# Mutating a minibinder against 3-dehydroquinate dehydratase

The starting design was an 86-residue minibinder directed at 3-dehydroquinate dehydratase from Bacteroidota.

Target sequence: MNVFIINGVNLGQLGTREVDIYGHLSFDEYLRDLVNQYPDVNIDYLQEDDEGELAQAIAEARDYAGIILNPGAFTHTSVAVADAIRTTPCPVVEVHLSNIFGREPYRLRNMVSSYCIGSICGLGLDGYRLALEHILKKCSTR

Starting design: MKRGEWLRFTEEDREKMREAKEKGGVYFVSFLLELPDGARIRILNSVQERDGKVVTNLNAFMRNPNEKILRELEEYVKELKEIVEE

Computed backbone of the complex, before any changes:
């Protein structure tokens, strides 16, 4: 079973050469622990700050049971990311570490979230694990 | 994401991959190579150790691959294999 985790904002900056010193150690450690918790799941990971490349990576995705996407600020600004979510054959679960519903234009949030199979917000890094559990349950015949 | 003119591991990449093999962790690395003629490849790669075995995953997404892209992928796989096989 294959799951694709994609980060596009702030955590996307953690994929640059300098950030491993210090802002994203907790995500890298979290991701390592997540992989170890799910040894029967193959997890691919992409950190991407560029809107076009993020959208393209989503649209290109194939043969994943699900995509776990933290689009970051692109949630609120990117028609390209929204269109990519419509295009990919993979189900997409949206994740945000913080609660995004208090501050942003409702219209932009609706663009991204409405194409996702669901959204998890405000639960910190545990949102990724919860998204993964949903994808695994969805693929179960139970 | 690593961007550049070729698909090459840094010394830090190699050290982290060896650490993942030996200590039971995982290392993720990704690359994007795009040539002036529009040929391109994106690589998503991980190396981990599970129950005494080395597990690798490599996904490559190509657009209009030319001989140069294919040669870079071949060299990438060769280098990865060296790291994995000791």
């Amino acid at each position: 079973m294959n799951v694709f985790i994609i980060n596009g904002v702030n955590l996307g900056q953690l994929g640059t050469r300098e950030v491993d010193i210090y802002g994203h150690l907790s995500f890298d450690e979290y991701l390592r622990d997540l992989v170890n918790q799910y040894p029967d799941v193959n997890i691919d990971y992409l950190q991407e700050d560029d809107e076009g490349e993020l959208a393209q990576a989503i649209a290109e995705a194939r043969d994943y049971a699900g995509i776990i996407l933290n689009p970051g600020a692109f949630t609120h600004t990117s028609v390209a990311v929204a269109d990519a979510i419509r295009t990919t054959p993979c189900p997409v679960v949206e994740v945000h570490l913080s609660n995004i519903f208090g501050r942003e234009p409702y219209r932009l949030r609706n663009m991204v979230s409405s194409y996702c199979i669901g959204s998890i917000c405000g639960l910190g890094l545990d949102g990724y694990r919860l998204a993964l559990e949903h994808i695994l349950k969805k693929c179960s015949t139970r | 994401m690593k961007r550049g003119e070729w698909l090459r591991f840094t010394e830090e990449d190699r050290e982290k991959m060896r650490e993942a093999k030996e200590k039971g962790g995982v290392y993720f690395v990704s690359f994007l190579l795009e040539l002036p003629d529009g040929a391109r490849i994106r690589i998503l790669n991980s190396v981990q150790e599970r129950d005494g075995k080395v597990v690798t995953n490599l996904n490559a997404f190509m657009r209009n691959p030319n001989e140069k892209i294919l040669r870079e992928l071949e060299e990438y796989v060769k280098e990865l294999k060296e790291i994995v096989e000791e």

Three binder strands lay against the target. On the first, V26 and F28 packed around target V35. On the second, L44 rested on target F4, D44 and L46, while R40 and R42 paired with target E53. On the third, N57 and N59 hydrogen-bonded to target D44.

All structures and binding changes were computed, and none was checked by measurement. Each variant was built on the baseline, the best design up to that point.

## N59L

In simulations of the complex, N59L bound less favorably than the baseline. Asparagine had hydrogen-bonded to target D44 and Y64, which leucine only grazed. A nonpolar side chain probably left these polar groups without a partner.

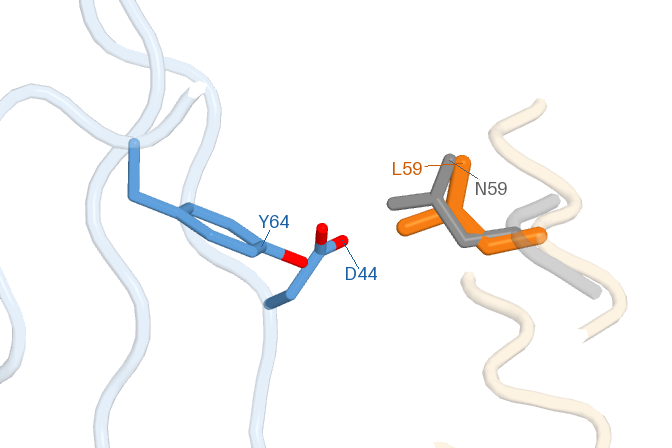
N59L beside target D44 and Y64, with the old side chain gray, the new one orange and target residues blue. In every panel, a dashed line is a polar contact in that particular model; the text follows the consensus of the predictions, so the two can differ.

## K2S

K2S was predicted to leave binding about as it was. Neither side chain at this loop position held a steady target contact. The neighboring M1 stopped packing on target L46, at little apparent cost.

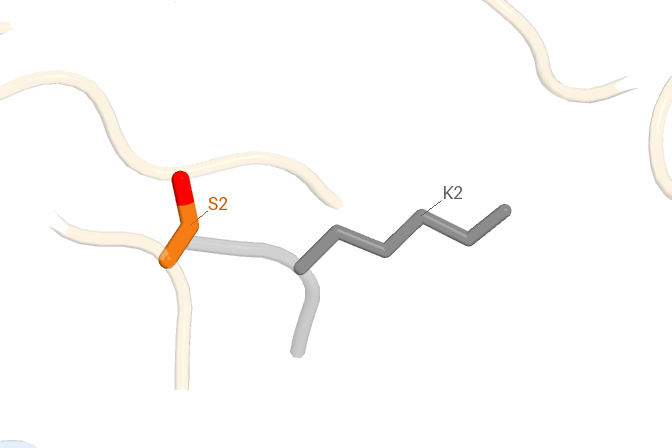
K2S, with the old binder laid onto the new pose and no target residue near enough to draw.

## K16D

K16D was expected to impair binding. At this position in the binder's first helix, neither lysine nor aspartate made lasting contact with the target. Elsewhere, binder R42 lost its salt bridge to target E60, and binder R50 gained a hydrogen bond to target V35's backbone. Added negative charge may be unwelcome near an acidic surface, but the contacts did not settle the cause.

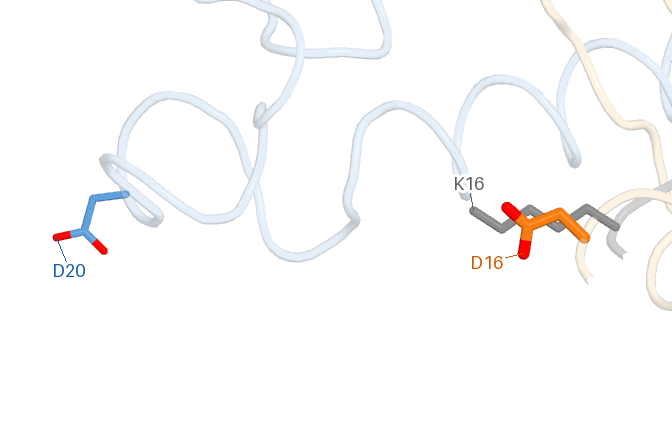
K16D with target D20.

## F28I

F28I made for a far worse predicted binder. The phenylalanine ring had packed against target L31, V35, I43, D44 and Y45. With isoleucine, the complex could not be modelled reliably, so its contacts were uncertain. The shorter, branched side chain plausibly could not fill the ring's place.

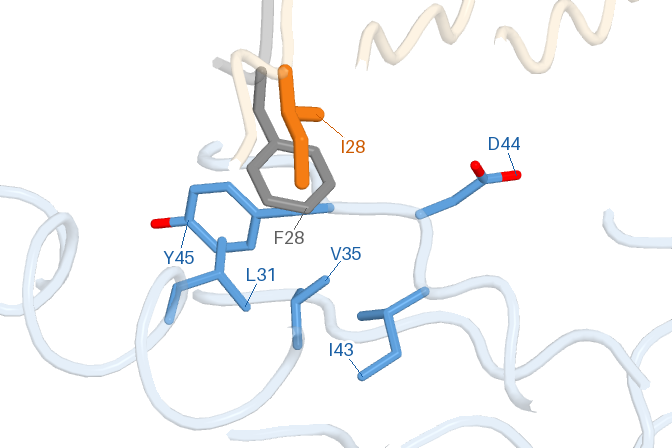
F28I with target L31, V35, I43, D44 and Y45.

## R40Y

The modelled R40Y variant bound less favorably than the baseline. Tyrosine packed on target Q56 and E60 and hydrogen-bonded to E60, but arginine's salt bridge to target E53 was gone. The charge pair seemed worth more than the new contacts.

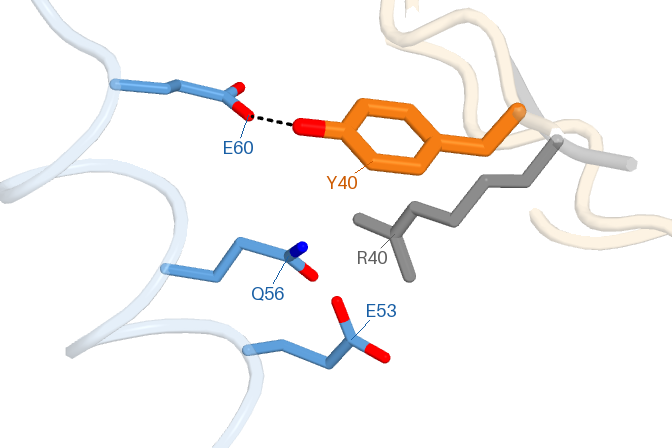
R40Y with target E53, Q56 and E60.

## Q48E

The computed effect of Q48E was to reduce binding. Both side chains only brushed target V35, so the contacts offered no explanation, though a carboxylate beside a nonpolar residue could be costly.

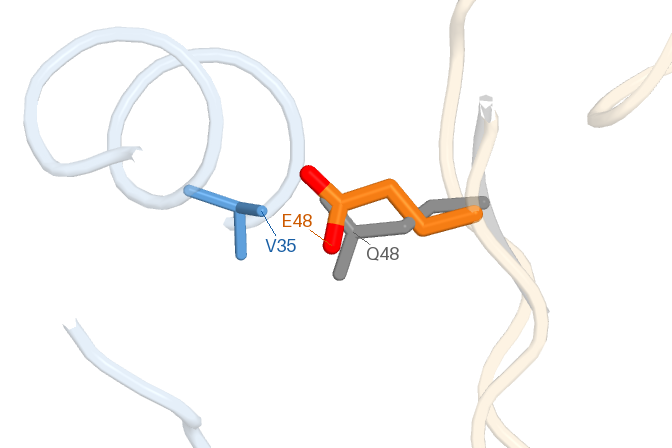
Q48E with target V35.

## N59R

N59R was predicted to improve binding, and it was carried forward. In place of asparagine's hydrogen bonds to target D44 and Y64, arginine formed a salt bridge with D44, packed on target N2 and Y64, and hydrogen-bonded to N2 and the backbone of target R62. Binder R50 also gained a hydrogen bond to target V35's backbone. Arginine's reach and charged, hydrogen-donating tip appeared to suit this polar patch.

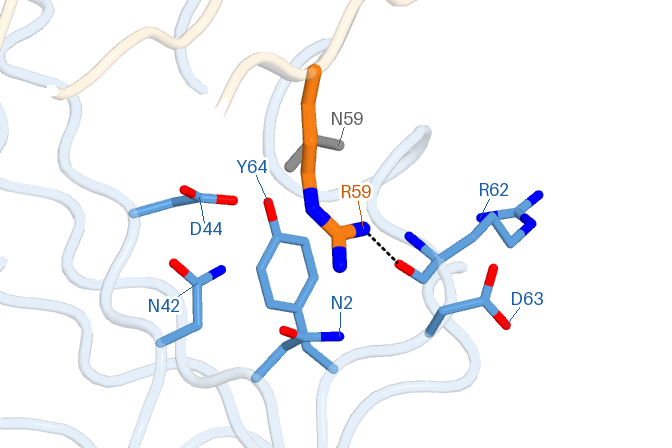
N59R with target N2, N42, D44, R62, D63 and Y64.

## N57R

N57R made for a better predicted binder and joined N59R in the baseline. Asparagine had hydrogen-bonded to target N42 and D44 and packed on N42. Arginine packed on both, hydrogen-bonded to target N2 and formed a salt bridge with D44, a likely source of the gain. Binder R59 traded its packing on N2 for a hydrogen bond to target Y64, and binder R50 lost its recently gained bond.

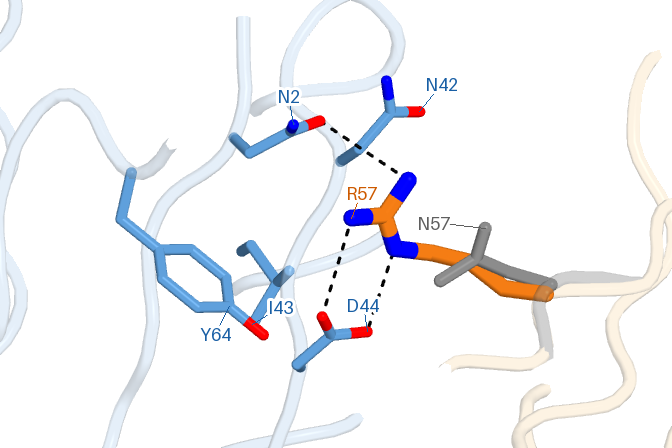
N57R with target N2, N42, I43, D44 and Y64.

## R40K

In simulation, R40K bound about as favorably as the baseline, which kept arginine. Lysine preserved the salt bridge to target E53 and a hydrogen bond to target Q56. Together with R40Y, this suggested that positive charge mattered more here than exact shape.

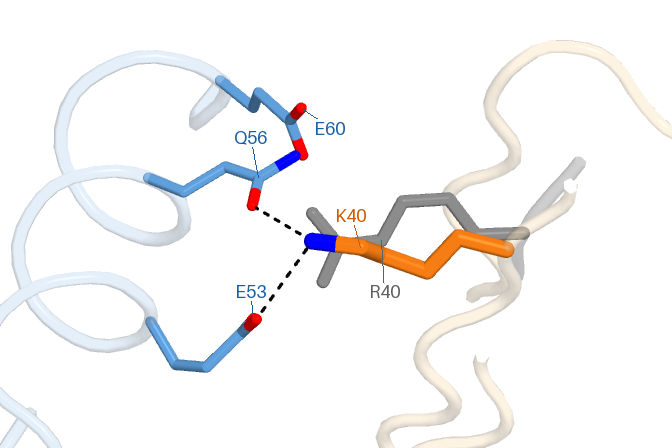
R40K with target E53, Q56 and E60.

## G24K

G24K was predicted to boost binding and was added to the baseline. The loop glycine had scarcely reached target N36, whereas lysine packed on it and hydrogen-bonded to it through the backbone. No salt bridge appeared, so the benefit may have come from a closer fit against this target helix.

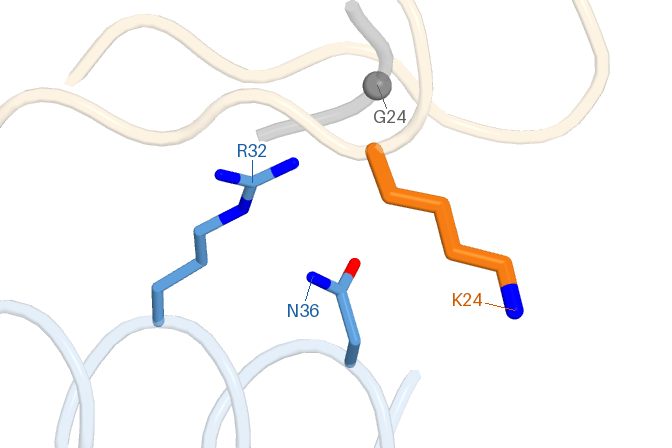
G24K with target R32 and N36.

## M1K

M1K was expected to make little difference to binding, and methionine stayed. It had packed on target L46 and shared a backbone hydrogen bond with target Q47. Lysine instead packed and formed a salt bridge with target E48, while binder R59 paired with target D63. The gains and losses apparently balanced.

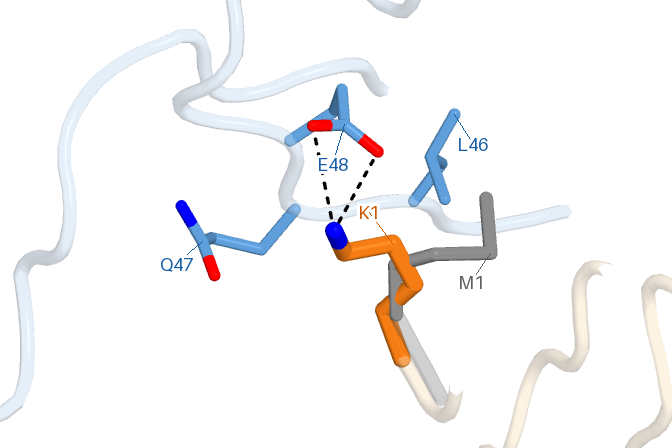
M1K with target L46, Q47 and E48.

## R59F

R59F made for a worse binder in the predictions. Arginine had been hydrogen-bonding to target Y64 and the backbone of target R62, while phenylalanine only skimmed target D44 and Y64. Binder R57 also lost its bond to target N2. As with leucine, a side chain unable to hydrogen-bond seemed ill suited here.

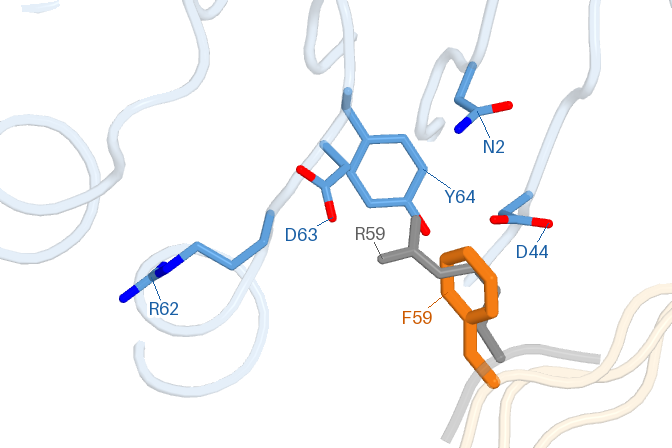
R59F with target N2, D44, R62, D63 and Y64.

## R50Y

The simulated R50Y complex was less favorable than the baseline's. Tyrosine still packed on target P39 but lost arginine's hydrogen bond to that residue's backbone. Its rigid ring may have been unable to position a donor there.

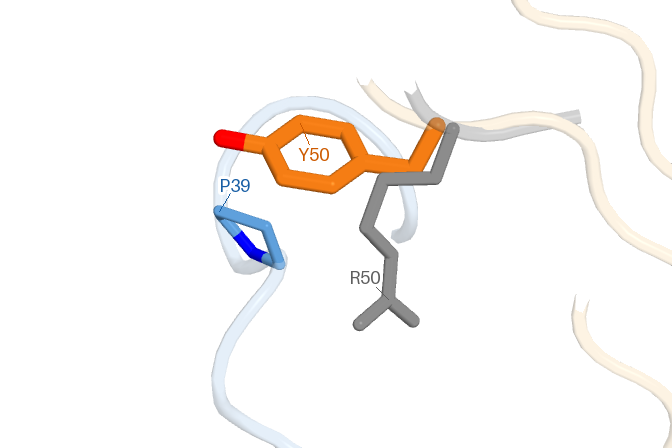
R50Y with target P39.

## Q48F

Q48F was predicted to reduce binding sharply. Glutamine had lightly touched target V35, and phenylalanine found no steady contact. Farther off, binder R42 and F61 both lost hold of target E60, although binder R59 gained contacts with target D44 and D63. The bulky ring may have shifted the pose, but the size of the loss remained unexplained.

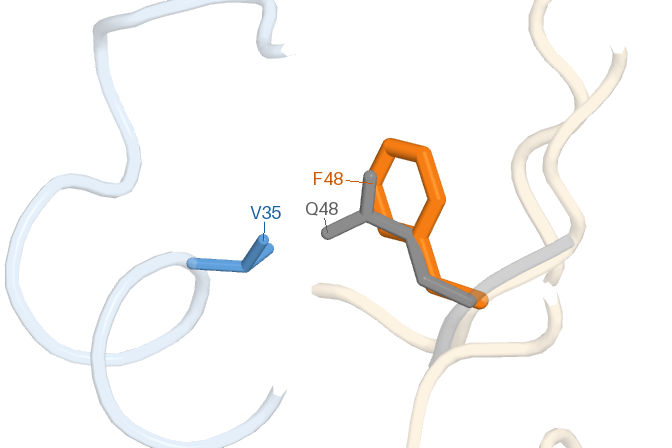
Q48F with target V35.

## V26F

V26F was computed to impair binding. Phenylalanine kept valine's packing on target R32 and V35 and added target L31, but binder F28 lost contact with target L31, V35 and I43. The new ring appeared to crowd its neighbor out of their shared patch.

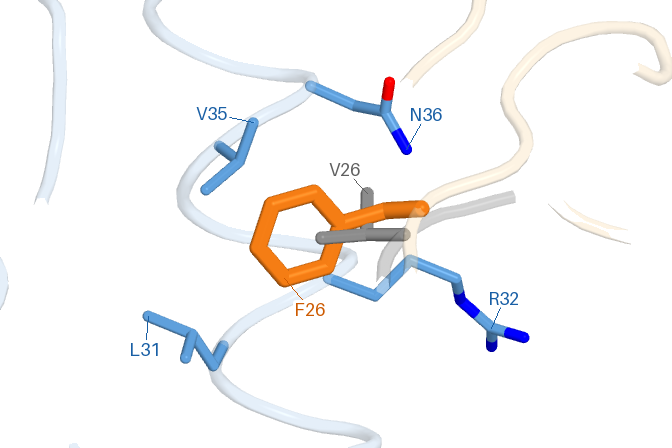
V26F with target L31, R32, V35 and N36.

## F61L

Against this target, F61L made for a worse predicted binder. Phenylalanine had packed on target E60, and leucine made no stable contact. Binder R42 also lost its salt bridge to E60 and its hydrogen bond to target E53's backbone, suggesting that the ring helped hold this region together.

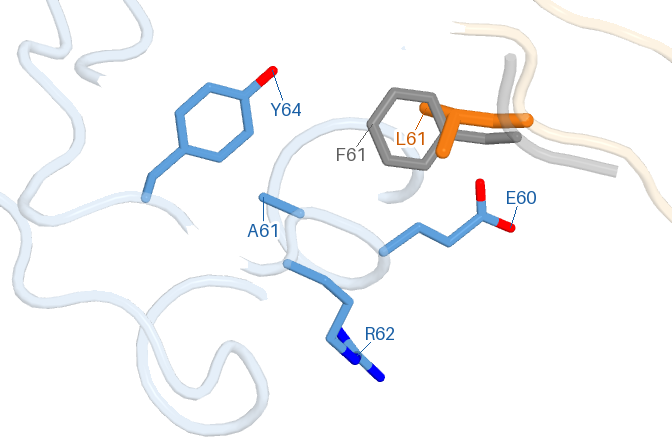
F61L with target E60, A61, R62 and Y64.

## L44F

In the models, L44F bound less favorably than the baseline. Phenylalanine retained leucine's packing on target F4 and L46 but lost target D44, and binder F61 came away from target E60. The larger residue may have kept the surfaces from seating closely.

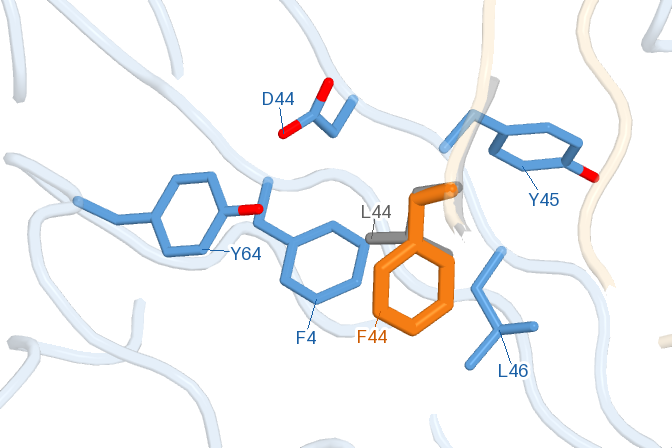
L44F with target F4, D44, Y45, L46 and Y64.

## R50M

The predicted effect of R50M was weaker binding. Like tyrosine, methionine packed on target P39 without hydrogen-bonding to its backbone. Other contacts shifted too, but the shared loss pointed to that bond as arginine's contribution.

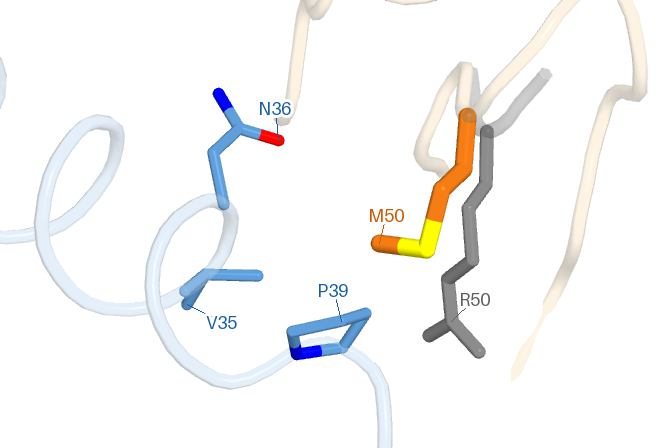
R50M with target V35, N36 and P39.

## The final design and what the target favors

The best design was G24K/N57R/N59R. It was predicted to bind far better than the start, with a confidently modelled interface.

Final sequence: MKRGEWLRFTEEDREKMREAKEKKGVYFVSFLLELPDGARIRILNSVQERDGKVVTRLRAFMRNPNEKILRELEEYVKELKEIVEE

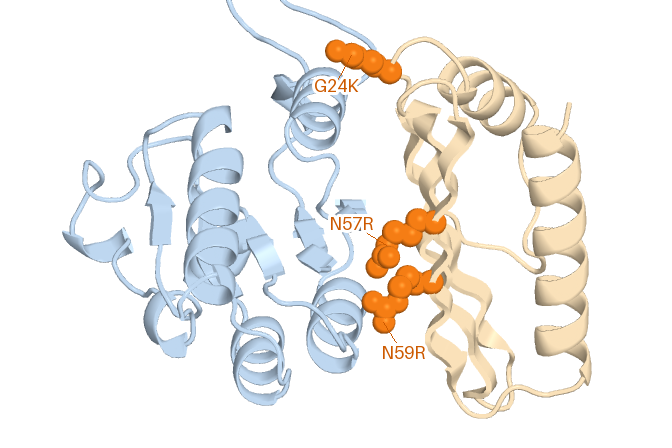
The final complex, with the target pale blue, the binder pale orange and the side chains that differ from the start as orange spheres.

The predictions favored a closely fitted nonpolar center: binder F28 against target L31, V35 and I43, the small V26 beside it, and L44 on target F4 and L46. Binder F61 supplied a useful ring against target E60.

Around that center, they favored long, positively charged hydrogen-bond donors. Arginines at binder positions 57 and 59 suited the patch formed by target N2, D44, R62 and Y64, and arginine at 50 suited the backbone of target P39. Position 40 accepted arginine or lysine opposite target E53, which binder R42 also engaged, and lysine at 24 extended the interface to target N36. Binder positions 1 and 2 tolerated the mutations tried.

The predictions argued against losing the ring at binder positions 28 or 61, forcing one into 26, 44 or 48, and adding acids at 16 or 48. They also disfavored trading the polar contacts at 40, 50 or 59 for aromatic or nonpolar side chains.